# Side-chain replacements in an antibody Fv directed at a DUF4926 protein

The target was a DUF4926 domain-containing protein from Bacteroidota: MEALRVHDPMGLTAPLPEYNLRRGEIGVIVDIGPENQYLVEFVGKNGIPYAMPTIHINNLMKVFLQADLL

The starting Fv, numbered sequentially along each chain, was: VH: EVQLVESGGGLVQPDGSLRLSCAVSGYSIRRGGVWNWIRQTPGKGLEWVASVSSLGYTYYNPSVKGRITISRDGSKNTFYLQMNSLRAEDTAVYYCAKRLLESGGLGGLVWGQGTLVTVSS VL: DIQLTQSPSSLSASVGDRVTITCRASKSLSSDSRNYLNWYQQKPGRAPKLLIYAASNLQSGVPSRFSGSGSGTHFTLTISSLQPEDFATYYCQQSLSPSLTFGQGTKVEIK

Computed backbone of the complex, before any changes:
Amino acid sequence: MEALRVHDPMGLTAPLPEYNLRRGEIGVIVDIGPENQYLVEFVGKNGIPYAMPTIHINNLMKVFLQADLL
Amino acid sequence: EVQLVESGGGLVQPDGSLRLSCAVSGYSIRRGGVWNWIRQTPGKGLEWVASVSSLGYTYYNPSVKGRITISRDGSKNTFYLQMNSLRAEDTAVYYCAKRLLESGGLGGLVWGQGTLVTVSS
Amino acid sequence: DIQLTQSPSSLSASVGDRVTITCRASKSLSSDSRNYLNWYQQKPGRAPKLLIYAASNLQSGVPSRFSGSGSGTHFTLTISSLQPEDFATYYCQQSLSPSLTFGQGTKVEIK
């Protein structure tokens, strides 16, 4: 597993109903905690943040927001 | 070992402006975290004022929105609270704080020492 | 906004007494077996100090006479044997929402 860094974009692999977040929602790591925990900030299309849960790595996947290698 | 030190408090007249600073050491504010201002009055106790994330997104208590701005300067490892149109109810000790990330990110805050803002009538 | 109400607002107790402080939330703070509730101690002229995080976890360096419990909307802080240095005000705080909120505080006075 490659090391994740603050400001890496991440996709949810499972829903977080308490935050109204669905599988596939994309957020950005803003802090890294112990035991593979990440503080992830979710920002709406209007630029307004709407959730900032702590998520275990098992519920996250690294994503690319655009193709960089074509 | 993150340490936070507030400065910039003092006496200000109603409708005046004041800028508070929180100098951070032991952690780079650009490398992560959520950075907070919290104020305290004898009548209302502890009240969250504003936050800024390491991505630069800002969060405000509705009671202060429009009059107060949180900002940061990563080159100085410092974040700020700009307060405008000050009122008597803004008289408080202002603390800066960082959210601790422990056991799933549910940890509390580490606090600075506080700086007093007095809005005289 | 998630409102937190503490009780009592103040109390007086003797050294050695068991003290219990409650915090009630307007909305459940529990999700997936995690409790988004913290407790702080504040002495006059000092910043708040974290005692308990996630409802029941003792912060490093905090004496074991402090404990926390609860879930949902009801949480308690207990001091099993009050010491002279425990004279302070105690606050609960929720972190479920990015809009952090605090209880109004409970002042503990030593007789």
């Amino acid at each position: 597993m490659e090391a994740l860094r603050v400001h890496d974009p991440m996709g949810l692999t499972a829903p977080l109903p308490e935050y109204n977040l669905r599988r596939g929602e994309i957020g950005v790591i803003v802090d890294i905690g112990p035991e593979n925990q990440y503080l992830v900030e979710f920002v709406g299309k209007n630029g307004i943040p709407y959730a900032m849960p702590t998520i275990h790595i098992n519920n996250l996947m690294k994503v690319f927001l655009q193709a960089d290698l074509l | 070992e993150v340490q936070l030190v507030e400065s910039g408090g003092g006496l200000v007249q109603p409708d005046g402006s004041l800028r508070l600073s929180c100098a951070v050491s032991g952690y780079s504010i650009r490398r992560g975290g959520v950075w907070n201002w919290i104020r305290q009055t004898p009548g209302k106790g502890l009240e969250w004022v504003a936050s800024v994330s390491s991505l630069g997104y800002t969060y405000y208590n509705p009671s202060v929105k429009g009059r107060i701005t949180i900002s940061r300067d990563g080159s100085k490892n410092t974040f700020y609270l700009q307060m405008n149109s000050l009122r008597a109810e803004d008289t408080a000790v202002y603390y800066c704080a960082k959210r601790l990330l422990e056991s799933g990110g549910l940890g509390g805050l580490v606090w600075g020492q506080g700086t007093l803002v007095t809005v005289s009538s | 906004d998630i409102q937190l109400t503490q009780s009592p607002s103040s109390l007086s107790a003797s050294v050695g007494d068991r003290v219990t402080i409650t915090c009630r939330a307007s909305k459940s703070l529990s999700s997936d077996s995690r409790n988004y509730l913290n407790w702080y101690q504040q002495k006059p002229g000092r910043a708040p100090k974290l005692l308990i995080y996630a409802a029941s976890n003792l912060q490093s360096g905090v004496p074991s006479r402090f404990s926390g419990s609860g879930s949902g909307t009801h949480f308690t802080l207990t001091i099993s044997s009050l010491q002279p240095e425990d004279f302070a005000t105690y606050y609960c705080q929720q972190s479920l929402s990015p809009s952090l909120t605090f209880g109004q505080g409970t002042k503990v006075e030593i007789k």

All structures and binding effects described here, however plausible, were computed rather than measured.

Step 1. Heavy-chain Y27H/S54H/G104H with light-chain S31Y was computed to be strongly unfavorable. In the starting design, heavy-chain Y27 hydrogen-bonded to target D31, heavy-chain S54 to target H7 and the V30 backbone, and light-chain S31 to target E18; heavy-chain G104 had no stable contact. The variant could not be placed reliably on the target, and no single replacement could be blamed.

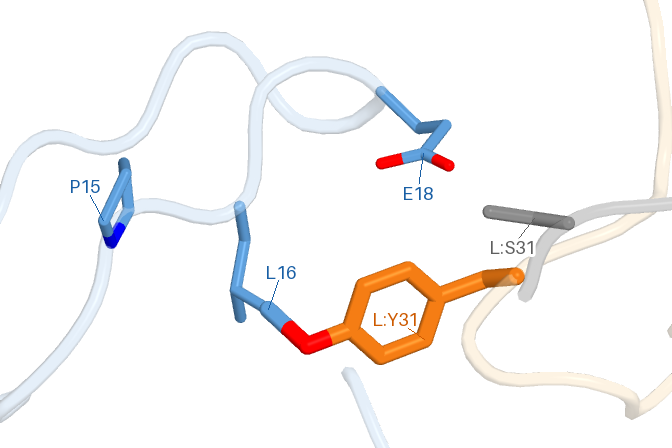
Light-chain S31Y near target P15, L16 and E18, with the old side chain in gray, the new one in orange and target residues in blue. Only one of the repeated predictions is pictured each time, with dashes for its possible hydrogen bonds; the text goes by what most predictions agree on, which may be fewer bonds.

Step 2. With heavy-chain S53M, the modelled interface deteriorated sharply from the start. This CDR-H2 serine had hydrogen-bonded to target E41, which a longer, nonpolar methionine side chain cannot do. That loss may explain why no dependable binding geometry emerged.

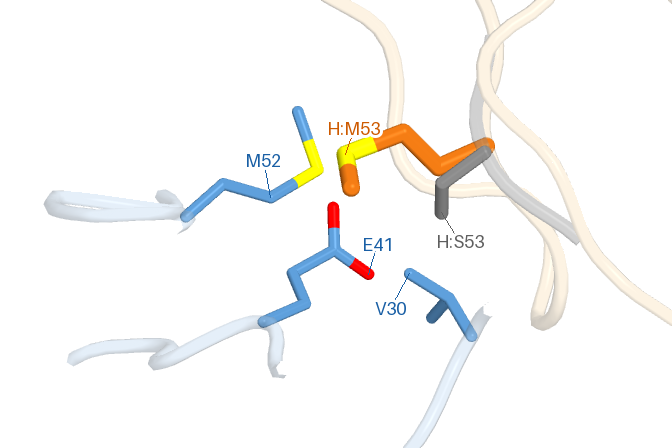
Heavy-chain S53M, overlaid on the earlier pose, with target V30, E41 and M52.

Step 3. Heavy-chain Y27W/G33R/S54L/L55Y was heavily disfavored by the calculation. Besides the bonds made by heavy-chain Y27 and S54, heavy-chain G33 had formed a backbone-to-backbone hydrogen bond with target V30, and heavy-chain L55 had rested against target H7, V28 and V30. Enlarging all four residues may have crowded this patch, but the complex was too uncertain to show it.

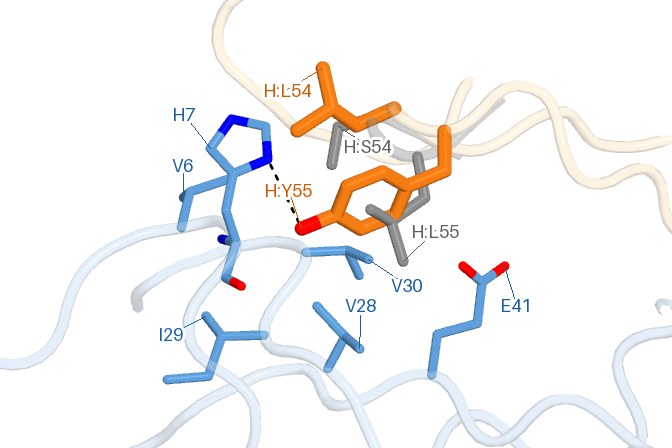
Heavy-chain S54L/L55Y beside target V6, H7, V28, I29, V30 and E41.

Step 4. Heavy-chain G33Y alone was expected to hurt binding severely. The glycine had brought the CDR-H1 backbone close enough to bond with the target strand at V30, whereas the tyrosine variant had no well-defined placement. Such a close approach plausibly benefited from the small size and backbone freedom of glycine.

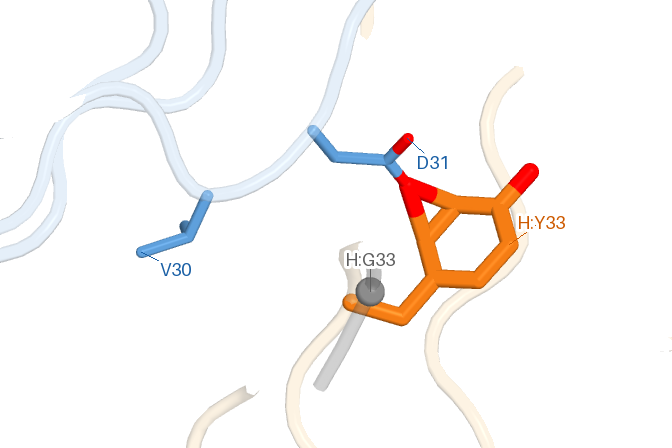
Heavy-chain G33Y next to target V30 and D31.

Step 5. The calculation strongly disfavored heavy-chain S53F. A bulky ring took the place of the hydroxyl that had bonded to target E41, and no reliable complex was obtained. As with methionine, the target carboxylate presumably lost a polar partner.

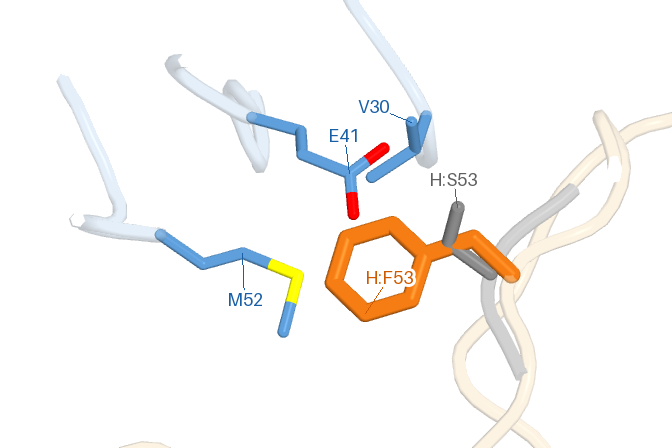
Heavy-chain S53F, superposed on the earlier pose, with target V30, E41 and M52.

Step 6. Heavy-chain S53G was computed to be highly unfavorable. It too left the binding mode unresolved, although glycine adds no bulk. Crowding alone therefore could not explain the results at this position, and the missing hydrogen bond to target E41 was the likelier common cause.

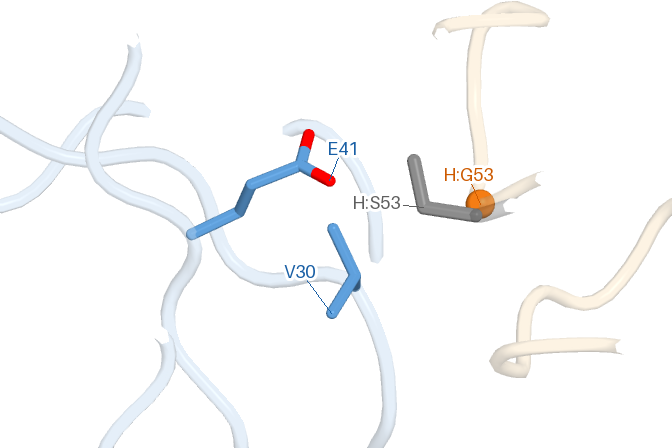
Heavy-chain S53G beside target V30 and E41.

Step 7. On introducing heavy-chain G33D, the modelled interface deteriorated greatly. No trustworthy structure remained in which to assess the backbone bond to target V30. Repulsion from target D31 may have contributed, but the similar outcome with neutral tyrosine suggested a preference for glycine itself. The starting sequence remained the best design so far.

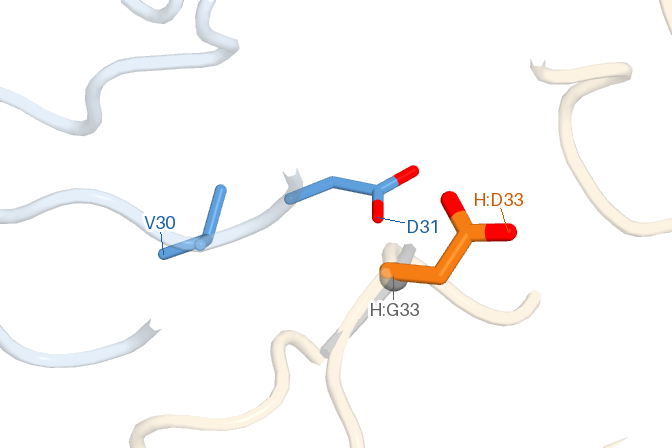
Heavy-chain G33D with target V30 and D31.

Step 8. Heavy-chain R31N was expected to help binding substantially, and it gave the best design so far. Both arginine and asparagine only grazed target V6, so direct contacts did not explain the gain. Elsewhere, a hydrogen bond appeared between heavy-chain S103 and target E35. Removing a long, positively charged side chain from CDR-H1 may have acted indirectly.

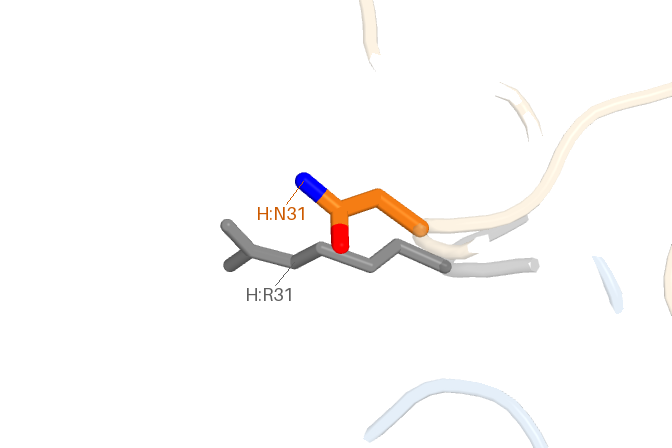
Heavy-chain R31N, with no target residue near enough to be drawn.

Step 9. Heavy-chain L101P, made on this new background, was computed to be neutral and was not kept. The CDR-H3 leucine had packed against target D31, I32, G33 and L39, whereas proline only brushed target D31 through P34. Hydrogen bonds from heavy-chain S103 to target E35 and from light-chain K27 to the target E18 backbone also disappeared. The contacts did not explain why these losses were tolerated.

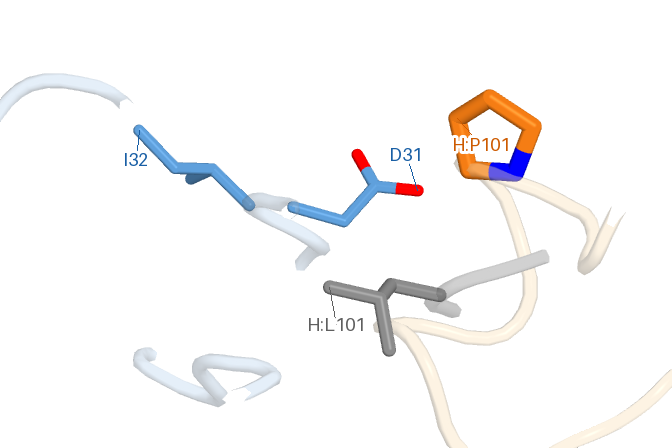
Heavy-chain L101P near target D31 and I32, with the earlier binder overlaid on the new pose.

Step 10. Light-chain P98V left the modelled interface about as good as before and was not adopted. Proline and valine both lay against target M52, suggesting that either compact, nonpolar side chain could supply this CDR-L3 contact.

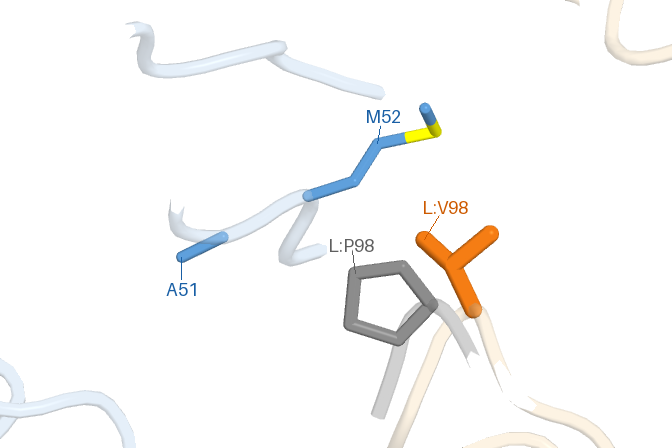
Light-chain P98V beside target A51 and M52.

Step 11. Heavy-chain S53A/R99Y with light-chain S30A/Y36N was strongly disfavored by the calculation. Heavy-chain A53 could not keep the hydrogen bond to target E41, and its neighbors loosened: heavy-chain S54 and L55 lost their interactions with target V30, and heavy-chain Y57 its packing against target E41. Heavy-chain Y99 met target M52 rather than L39, which heavy-chain L106 now contacted. Light-chain N36 lacked the tyrosine's bond to the target T54 backbone and only skimmed target Y19, while light-chain A30 scarcely reached target E18. New contacts between light-chain S31 and target Y19 did not compensate. The outcome matched the other replacements of heavy-chain S53, although its share was not isolated.

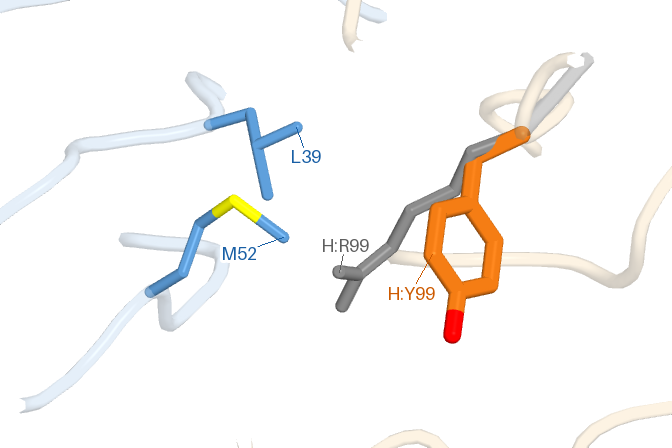
Heavy-chain R99Y with target L39 and M52.

Step 12. Heavy-chain N31Y/V34G/L101V with light-chain S31K was expected to hurt binding greatly. These replacements removed the heavy-chain valine lying against target M52, shortened the leucine beside target L39, and exchanged the light-chain serine bonded to target E18. They also removed the asparagine gained in step 8. Without a credible model of the complex, these effects could not be separated.

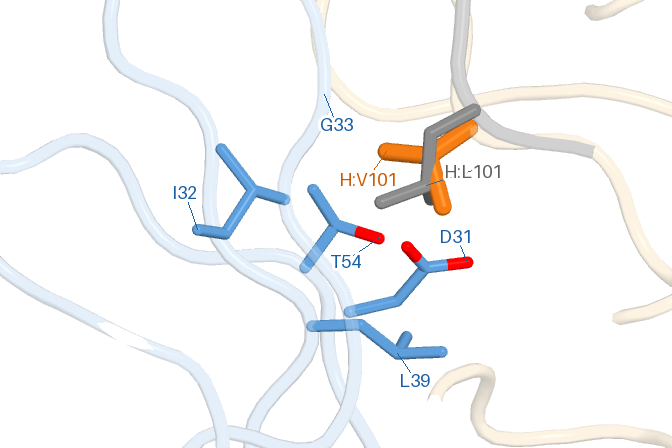
Heavy-chain L101V among target D31, I32, G33, L39 and T54.

Step 13. With light-chain L96F, the modelled interface improved, and the variant became the best design so far. Phenylalanine kept the leucine's backbone hydrogen bond and packing with target Y19 and extended the packing to target E18, probably because its ring offered a broader surface. Light-chain S31, D32 and R34 gained packing against target Y19, L16 and T54, respectively, while light-chain K27 lost its bond to the target E18 backbone.

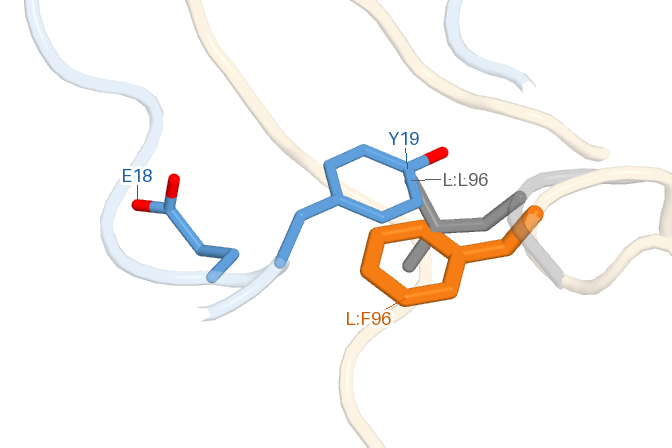
Light-chain L96F beside target E18 and Y19.

Step 14. Heavy-chain S54N was neither favored nor disfavored by the calculation, and serine was retained. Asparagine kept a hydrogen bond to target H7 but gave up the serine's other interactions there and its bond to the target V30 backbone. New packing against target V6, and between light-chain P98 and target P49, may have offset these losses.

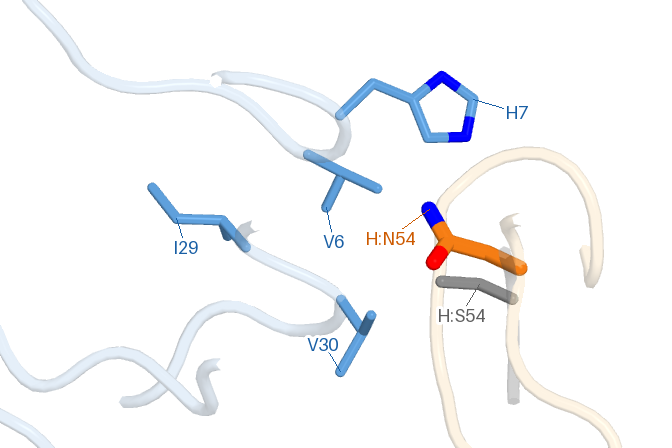
Heavy-chain S54N with target V6, H7, I29 and V30.

Step 15. Heavy-chain G33L/L55K with light-chain S30I/F96M was computed to be very unfavorable. Heavy-chain L33 preserved the backbone bond to target V30 but pressed against target D31, which lost its salt bridge with heavy-chain K98 and its hydrogen bond with heavy-chain Y27. Heavy-chain K55 still met target H7 and V28 but no longer the nonpolar V30. The light-chain replacements kept their predecessors' contacts, although light-chain D32 ceased packing against target L16. Disruption around target V30 and D31 was thus a plausible but unproven cause.

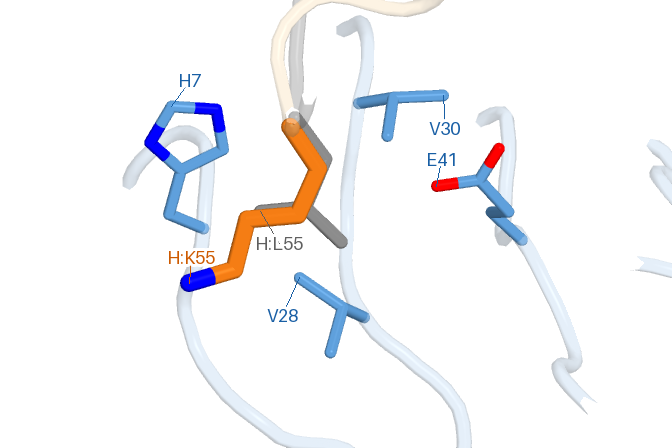
Heavy-chain L55K near target H7, V28, V30 and E41.

Step 16. Heavy-chain Y27F was expected to make little difference to binding and was not carried forward. Removing the hydroxyl reduced the hydrogen bond with target D31 to a marginal contact. This bond appeared dispensable, perhaps because heavy-chain K98 still paired with the same carboxylate.

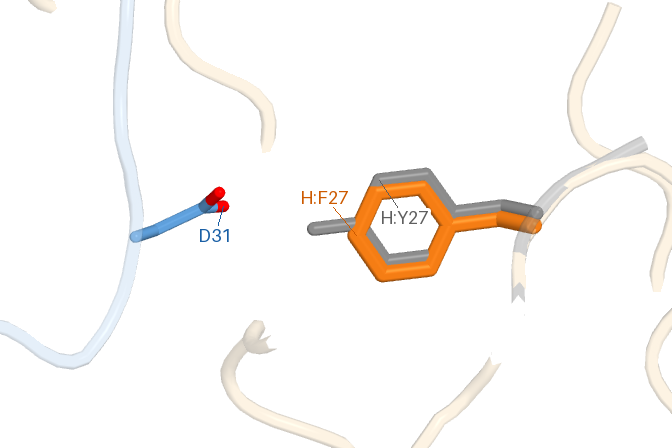
Heavy-chain Y27F next to target D31.

Step 17. Heavy-chain L100N/L101M with light-chain Y36F/P98F was favored by the calculation and was kept. Light-chain P98 had by then been resting against target Y50 and A51, and phenylalanine covered both while also reaching target M52. Light-chain F36 packed against target T54, giving up the tyrosine's bond to that backbone and its contacts with target Y19 and P53. Heavy-chain M101 retained packing with target D31, G33 and L39 but not I32, and heavy-chain position 100 had no stable contact before or after. Hydrogen bonds from heavy-chain Y27, the S54 backbone and S103 to target D31, H7 and E35, respectively, were lost. Wider nonpolar coverage around target M52 may have outweighed these losses, but none of these replacements was tested alone.

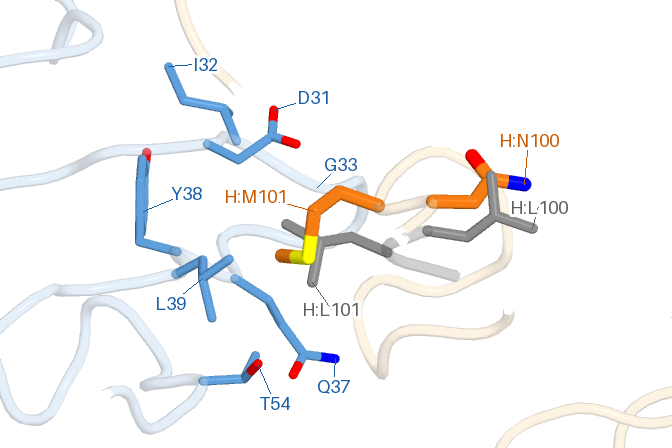
Heavy-chain L100N/L101M with target D31, I32, G33, Q37, Y38, L39 and T54.

The best design overall carried heavy-chain R31N/L100N/L101M and light-chain Y36F/L96F/P98F. Its interface was modelled with confidence and computed to be far more favorable than the starting one.

Its sequence was: VH: EVQLVESGGGLVQPDGSLRLSCAVSGYSIRNGGVWNWIRQTPGKGLEWVASVSSLGYTYYNPSVKGRITISRDGSKNTFYLQMNSLRAEDTAVYYCAKRNMESGGLGGLVWGQGTLVTVSS VL: DIQLTQSPSSLSASVGDRVTITCRASKSLSSDSRNFLNWYQQKPGRAPKLLIYAASNLQSGVPSRFSGSGSGTHFTLTISSLQPEDFATYYCQQSFSFSLTFGQGTKVEIK

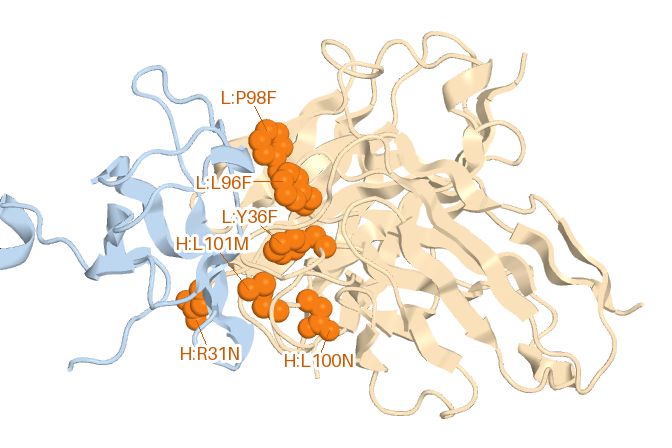
The final complex, with the target in pale blue, the binder in pale orange and side chains differing from the start as orange spheres.

Taken together, the predictions favored a closely fitted heavy-chain core. Heavy-chain G33 paired with the target V30 backbone, the hydroxyls of heavy-chain S53 and Y59 engaged target E41, and heavy-chain K98 supplied a positive charge for target D31. A small polar residue at heavy-chain position 54, serine or asparagine, bonded to target H7. Nonpolar and aromatic side chains surrounded these bonds: heavy-chain L55 against target V28 and V30, heavy-chain Y57 against target V43 and P49, and heavy-chain V34 against target M52.

The predicted gains lay outside this core. The calculation preferred asparagine to arginine at heavy-chain position 31, and phenylalanine to leucine at light-chain position 96, facing target E18 and Y19. Phenylalanines at light-chain positions 36 and 98 were favored only as part of a group. Heavy-chain position 101 tolerated other nonpolar residues, and heavy-chain position 27 did not need its hydroxyl. The changes most consistently disfavored, and so the ones to avoid, were adding a side chain at heavy-chain G33 and removing the hydroxyl of heavy-chain S53, whether with a larger or a smaller residue.